The surface covered by the starting nanobody centered on a strand of its target, a thioredoxin family protein from Anaerofustis. Hydrophobic side chains lined this strand and the neighboring loop and helix, with lysines at one end.

Target sequence: MKEDLNIIILTTNWCPHCRKMERVLDNLGVKYKNYDIYKNSEITNKYPLLKLPTTYFLKGEEVVFLIKGTKEEKEVKSLIDKYFV

Starting nanobody: QVQLVESGGGSAQPGGSLRLSCAVSGSTSSITVAGWFRQAPGKQRELVARIYAADDSTNYADSVKGRFTISRDNGWNTVYLQSNSLKPEDSAVYYCNVITEDEDEGLDWVYWGQGTQVTVSS

Here is the predicted structure of the unmutated complex.
């Protein structure tokens, strides 16, 4: 059972790397919340946009790490397994 | 690895000032962002101020603009929050955080301090 994992990805509509990272998360079967930064600009106060996309990995409400841009599915799975399982 | 210790909290009267310090131990050369957040009882942790290492640009919550100033020393060994014109609504536990780049892992770490209490009398 995964510990209290929450994932937030910050995206825009015209962002190919955002779509790639969403596919990585979809393929891993993890739940995540997608925030389009133009539709939800206040989200970047709490979770700064450092690159498109920026993906935050949380234990409950506490951010543990983030990934800027894209990362391969195996690498993301390894990080989740290491820090959240 | 980085550890953070906040200090400078305490009690203040409305209109008073406190200067919060966040001592950063460990390697600071990879810090990309530092910030101050606060959490009042029964509320979610919220941004107060943020400073970016690349250009020293800053971002502030609307509720503190013009009253609070985030700054840092040259080596990023201390991050400060100068909190002026304090209001009872500013009462909260204040947390500093830093974001560090880990090029080997291809991710950025987020480190949090344990917090320092600020109490402004009503």

Residues are numbered sequentially along each chain, not by an antibody scheme. The binder's CDR3 lay along the strand, its Asp108 and Val110 making backbone hydrogen bonds with target Leu66 and Val64, while its CDR2 reached the region around target Pro48. All structures and binding effects here were predicted from computer models of the interface, not measured. Each variant was made from the baseline, the best design up to that point, and compared with it.

## Variant 1: position 108

Asp108→Ile ranked far worse than the starting design. Besides its backbone bond, the aspartate had packed against target Leu66 and Lys68 and formed a salt bridge with the lysine. Isoleucine cannot pair with a charge, which may be why the model found no reliable placement for the binder.

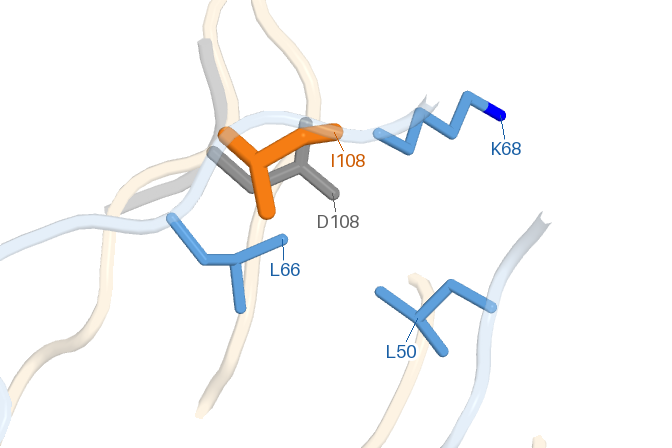
Asp108→Ile near target Leu50, Leu66 and Lys68, with the old side chain gray, the new one orange and target residues blue. These views use one predicted model apiece and draw its polar contacts as dashes; only those that persist from model to model count as bonds in the text.

## Variant 2: positions 50 and 106

Arg50→Thr with Gly106→Ala was far less likely to bind, by the model. The arginine had hydrogen-bonded to the backbone of target Thr44 and Asn45 and rested on Pro48, a long reach for threonine. The glycine's backbone had bonded to target Lys71. No dependable pose emerged, and neither mutation could be blamed individually.

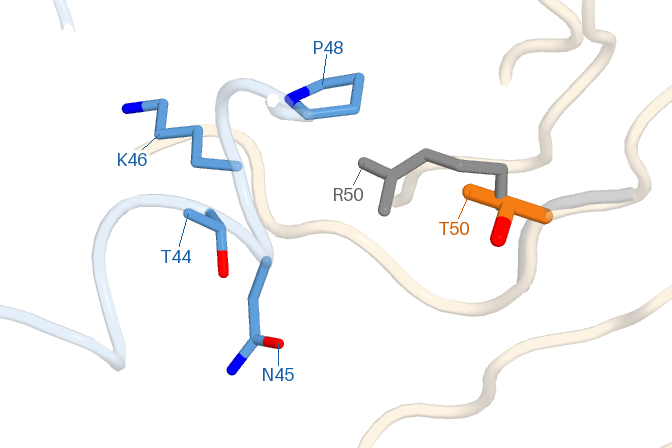
Arg50→Thr, overlaid on the earlier pose, with target Thr44, Asn45, Lys46 and Pro48.

## Variant 3: position 101

Glu101→Thr was expected to reduce affinity sharply. Glutamate had made a second salt bridge to target Lys68, whereas the short, neutral threonine only grazed it. This lysine seemed to favor having both acidic partners.

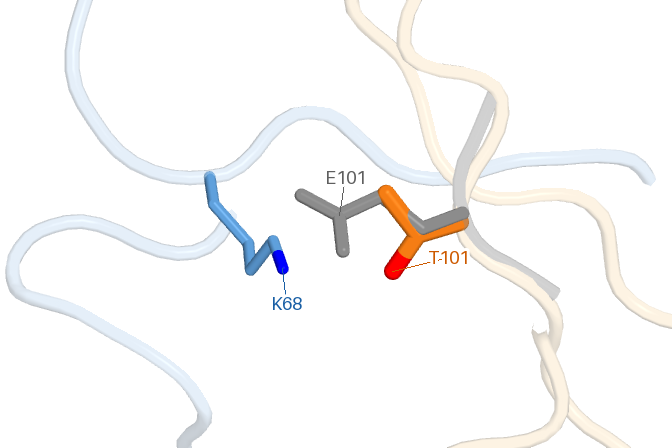
Glu101→Thr beside target Lys68.

## Variant 4: positions 106 and 108

Gly106→Arg with Asp108→Ile came out far behind in the prediction, with no trustworthy pose. The pair removed an acid from target Lys68 and added a positive charge near target Lys71. Since Asp108→Ile alone had already cost heavily, the arginine's own effect remained unknown.

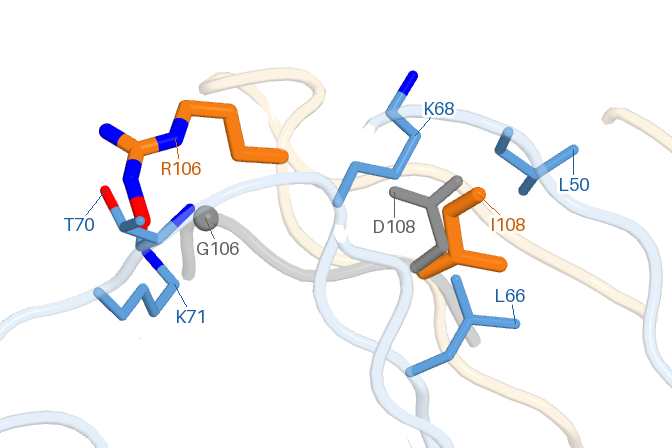
Asp108→Ile and Gly106→Arg with target Leu50, Leu66, Lys68, Thr70 and Lys71.

## Variant 5: positions 106 and 107

Gly106→Ala with Leu107→Phe was expected to be a much weaker binder. The leucine had nestled against target Phe65 and Leu79, between strand and helix. The model could not place the variant confidently. A rigid ring might have fitted poorly there, but the alanine was not ruled out.

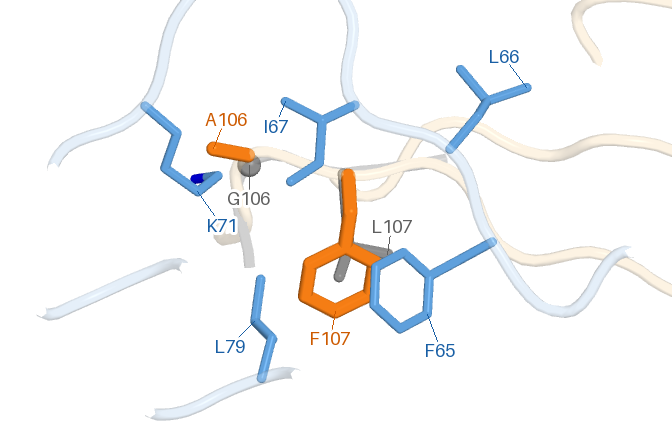
Leu107→Phe and Gly106→Ala, overlaid on the earlier pose, with target Phe65, Leu66, Ile67, Lys71 and Leu79.

## Variant 6: position 107

Leu107→Tyr ranked far worse. It too lacked a reliable pose, this time with the glycine intact. The space by target Phe65 and Leu79 apparently suited a branched aliphatic side chain better than a larger, hydroxyl-bearing ring.

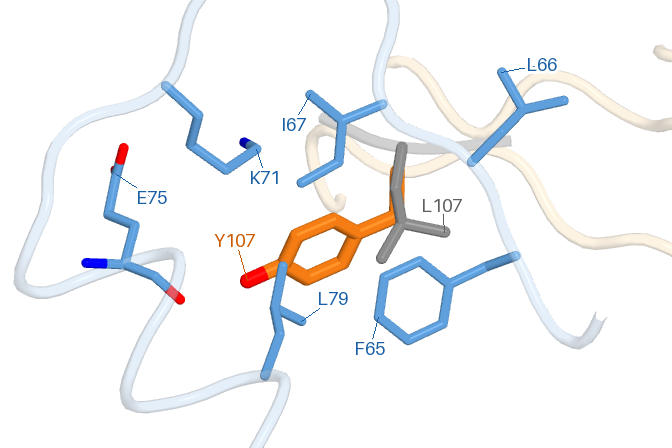
Leu107→Tyr, overlaid on the earlier pose, with target Phe65, Leu66, Ile67, Lys71, Glu75 and Leu79.

## Variant 7: position 105

Glu105→Met was expected to enhance affinity and became the baseline. Both residues made the same backbone hydrogen bond to target Lys71, and binder Ile99 lost its packing on target Leu50, so the contacts did not explain the gain. The glutamate's charge was apparently dispensable.

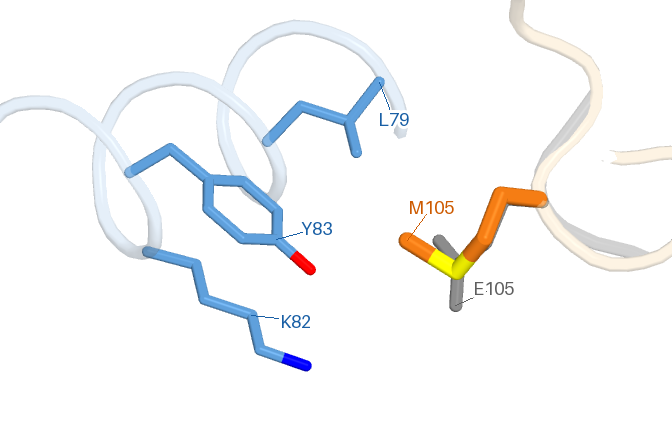
Glu105→Met with target Leu79, Lys82 and Tyr83.

## Variant 8: position 106

Gly106→Val ranked about level with the baseline and was not kept. The backbone bond to target Lys71 survived, and binder Ile99 regained its contact with target Leu50. This position could evidently accept a side chain, although valine brought no advantage.

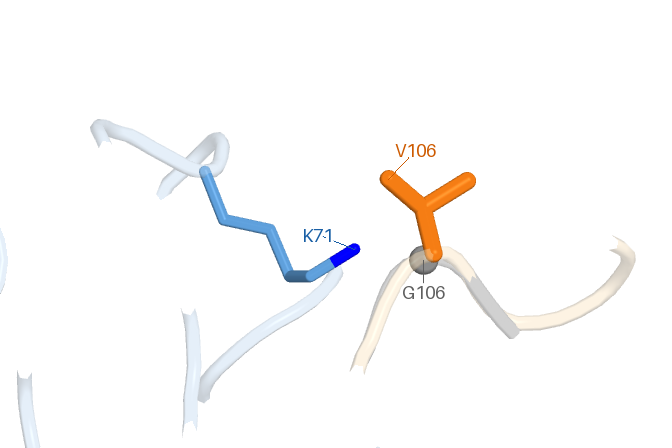
Gly106→Val beside target Lys71.

## Variant 9: position 107

Leu107→Phe, now on its own, was far less likely to bind, by the model. Leucine's packing on target Phe65 and Leu79 gave way to an uncertain pose, suggesting that this mutation could account for variant 5. Phenylalanine lacks tyrosine's hydroxyl, so the ring's size or shape was the likelier problem for both.

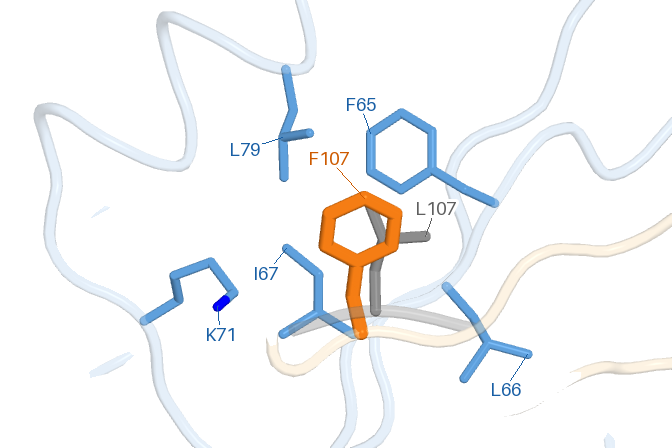
Leu107→Phe with target Phe65, Leu66, Ile67, Lys71 and Leu79.

## Variant 10: position 108

Asp108→Asn came out behind in the prediction. Asparagine kept the backbone bond and packing with target Leu66 but lost both the salt bridge and the packing with Lys68. A new salt bridge between binder Arg45 and target Glu62 did not make up the difference. Because asparagine is nearly aspartate's shape, the comparison pointed to the value of the charge.

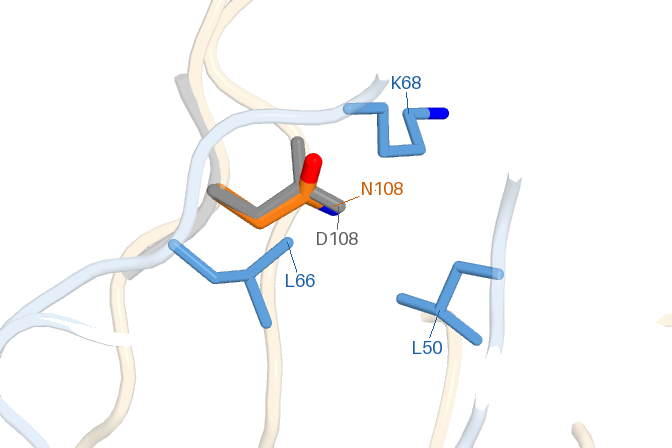
Asp108→Asn with target Leu50, Leu66 and Lys68.

## Variant 11: position 99

Ile99→Phe was expected to be a much stronger binder and joined Met105 in the baseline. Isoleucine had packed only on target Leu66, while the ring also reached Pro48, Leu50 and Tyr56, plausibly filling an underused hydrophobic hollow. In the binder's framework, Gln39 and Arg45 gained hydrogen bonds to target Glu61, and Arg45 packed on target Glu62. Binder Asp108 stopped packing on target Lys68 but kept its salt bridge.

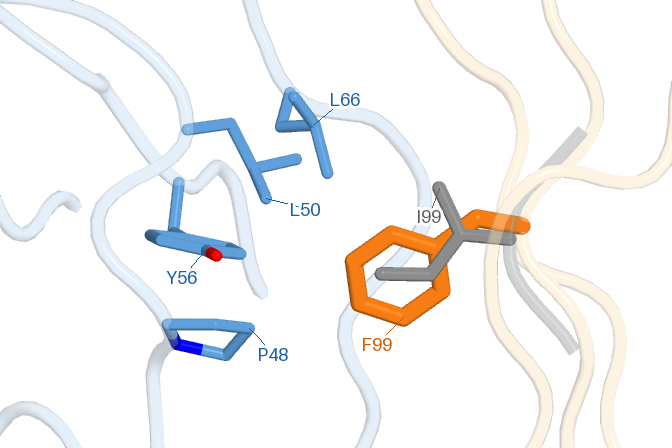
Ile99→Phe among target Pro48, Leu50, Tyr56 and Leu66.

## Variant 12: position 109

Trp109→Ser ranked far worse. The tryptophan had lain against target Phe65 and Tyr83, covering a broad aromatic surface. Small, polar serine could offer little such cover, which probably explained why the model settled on no convincing pose.

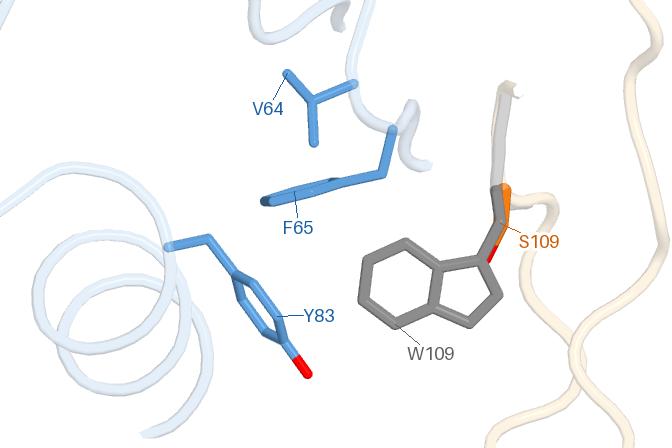
Trp109→Ser, overlaid on the earlier pose, with target Val64, Phe65 and Tyr83.

## Variant 13: position 108

Asp108→Tyr was expected to reduce affinity greatly. Tyrosine kept the backbone bond to target Leu66, packed on Leu50, Leu66 and Lys68, and hydrogen-bonded to the lysine. However, both salt bridges to that lysine vanished, including the one from binder Glu101, and binder Phe99 lost target Leu50. The ring seemed to gain its contacts at its neighbors' expense.

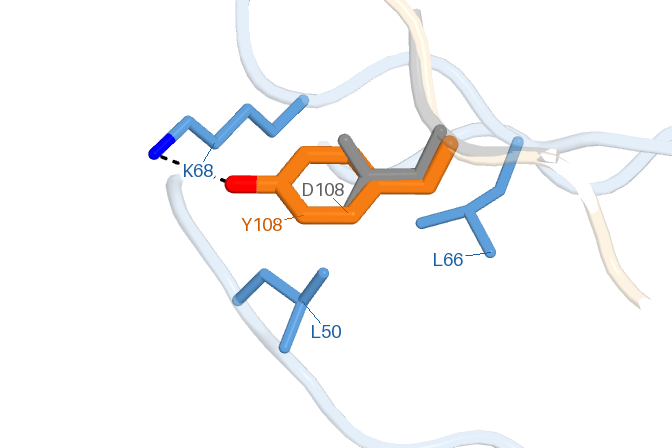
Asp108→Tyr with target Leu50, Leu66 and Lys68.

## Variant 14: position 107

Leu107→Gly came out far behind in the prediction, without a credible pose. Glycine left no side chain to pack on target Phe65 and Leu79 and may also have loosened the loop. Together with the aromatic variants, this suggested a site that needed filling but was particular about shape.

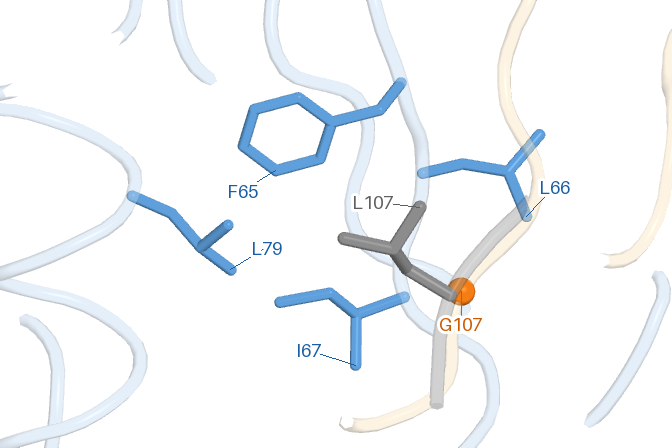
Leu107→Gly, overlaid on the earlier pose, with target Phe65, Leu66, Ile67 and Leu79.

## Variant 15: positions 52 and 99

Tyr52→Met with Phe99→Leu was expected to be a far weaker binder. Position 52 only brushed the target with either side chain. Leucine at 99 retained target Leu66 but lost Pro48, Leu50 and Tyr56, and the binder's Gln39 and Arg45 lost hydrogen bonds to the target. Losing the ring was the likelier cause, echoing variant 11, though the mutations were not separated.

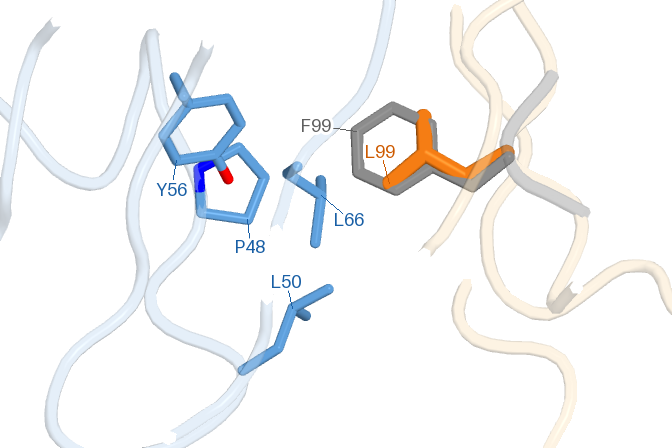
Phe99→Leu among target Pro48, Leu50, Tyr56 and Leu66.

## Variant 16: position 109

Trp109→Pro ranked far worse. Proline made only glancing contact with target Val64 and Phe65 and none with Tyr83. New contacts from binder Asn59 to target Asn45 and binder Val110 to target Val64 did not compensate. As with serine, the missing aromatic surface was a plausible cause.

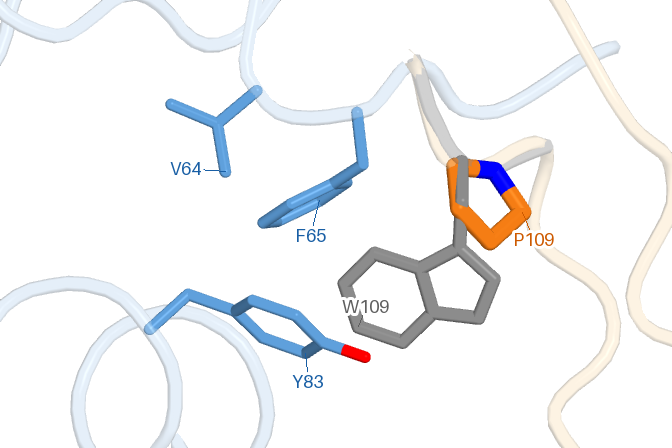
Trp109→Pro with target Val64, Phe65 and Tyr83.

## Variant 17: positions 54 and 99

Ala54→Gly with Phe99→Trp was expected to enhance affinity, and both were kept. Position 54 had no lasting target contact before or after. Tryptophan packed on the same target residues as phenylalanine (Pro48, Leu50, Tyr56 and Leu66), while binder Leu47 lost touch with target Asn45. The larger ring may have filled the hollow better, but the contacts did not show this, and the glycine could have contributed.

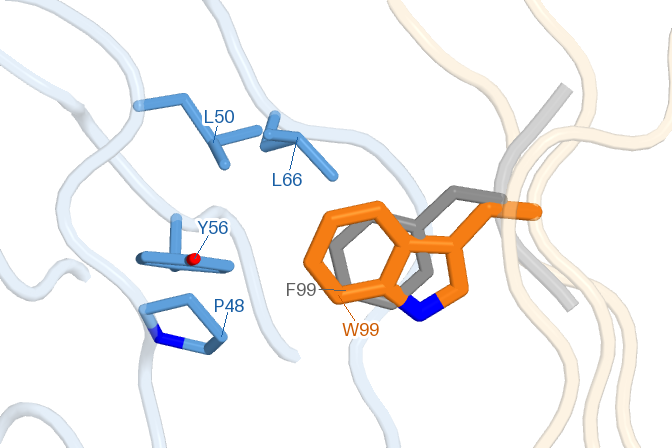
Phe99→Trp among target Pro48, Leu50, Tyr56 and Leu66.

## The resulting design

Variant 17 was the best overall, carrying Ala54→Gly, Ile99→Trp and Glu105→Met. It ranked far better than the start, with a confidently predicted interface.

Final nanobody: QVQLVESGGGSAQPGGSLRLSCAVSGSTSSITVAGWFRQAPGKQRELVARIYAGDDSTNYADSVKGRFTISRDNGWNTVYLQSNSLKPEDSAVYYCNVWTEDEDMGLDWVYWGQGTQVTVSS

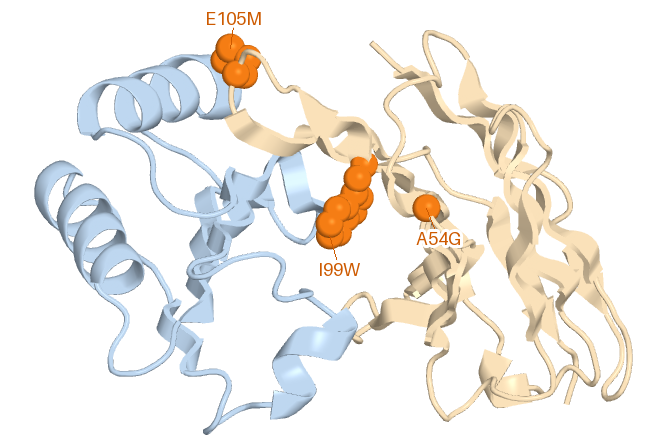
The final complex, with the target pale blue, the binder pale orange and side chains that differ from the start as orange spheres.

The predictions favored a CDR3 paired with the target's strand through the backbone of binder positions 108 and 110, with well-matched side chains around it. The hollow formed by target Pro48, Leu50, Tyr56 and Leu66 preferred a large aromatic at binder position 99. Target Phe65 and Leu79 preferred leucine at 107, and target Phe65 and Tyr83 preferred tryptophan at 109. Target Lys68 was best served by two acids, binder Glu101 and Asp108.

Binder positions 105 and 106 allowed more freedom, with methionine favored at the first and valine tolerated at the second. The binder's Gln39, Arg45, Arg50, Val110 and Trp112 also contacted the target, but none was mutated alone. The changes to avoid, according to the predictions, were neutralizing either acid, putting an aromatic ring or glycine at 107, shrinking 109, and returning to a smaller aliphatic side chain at 99.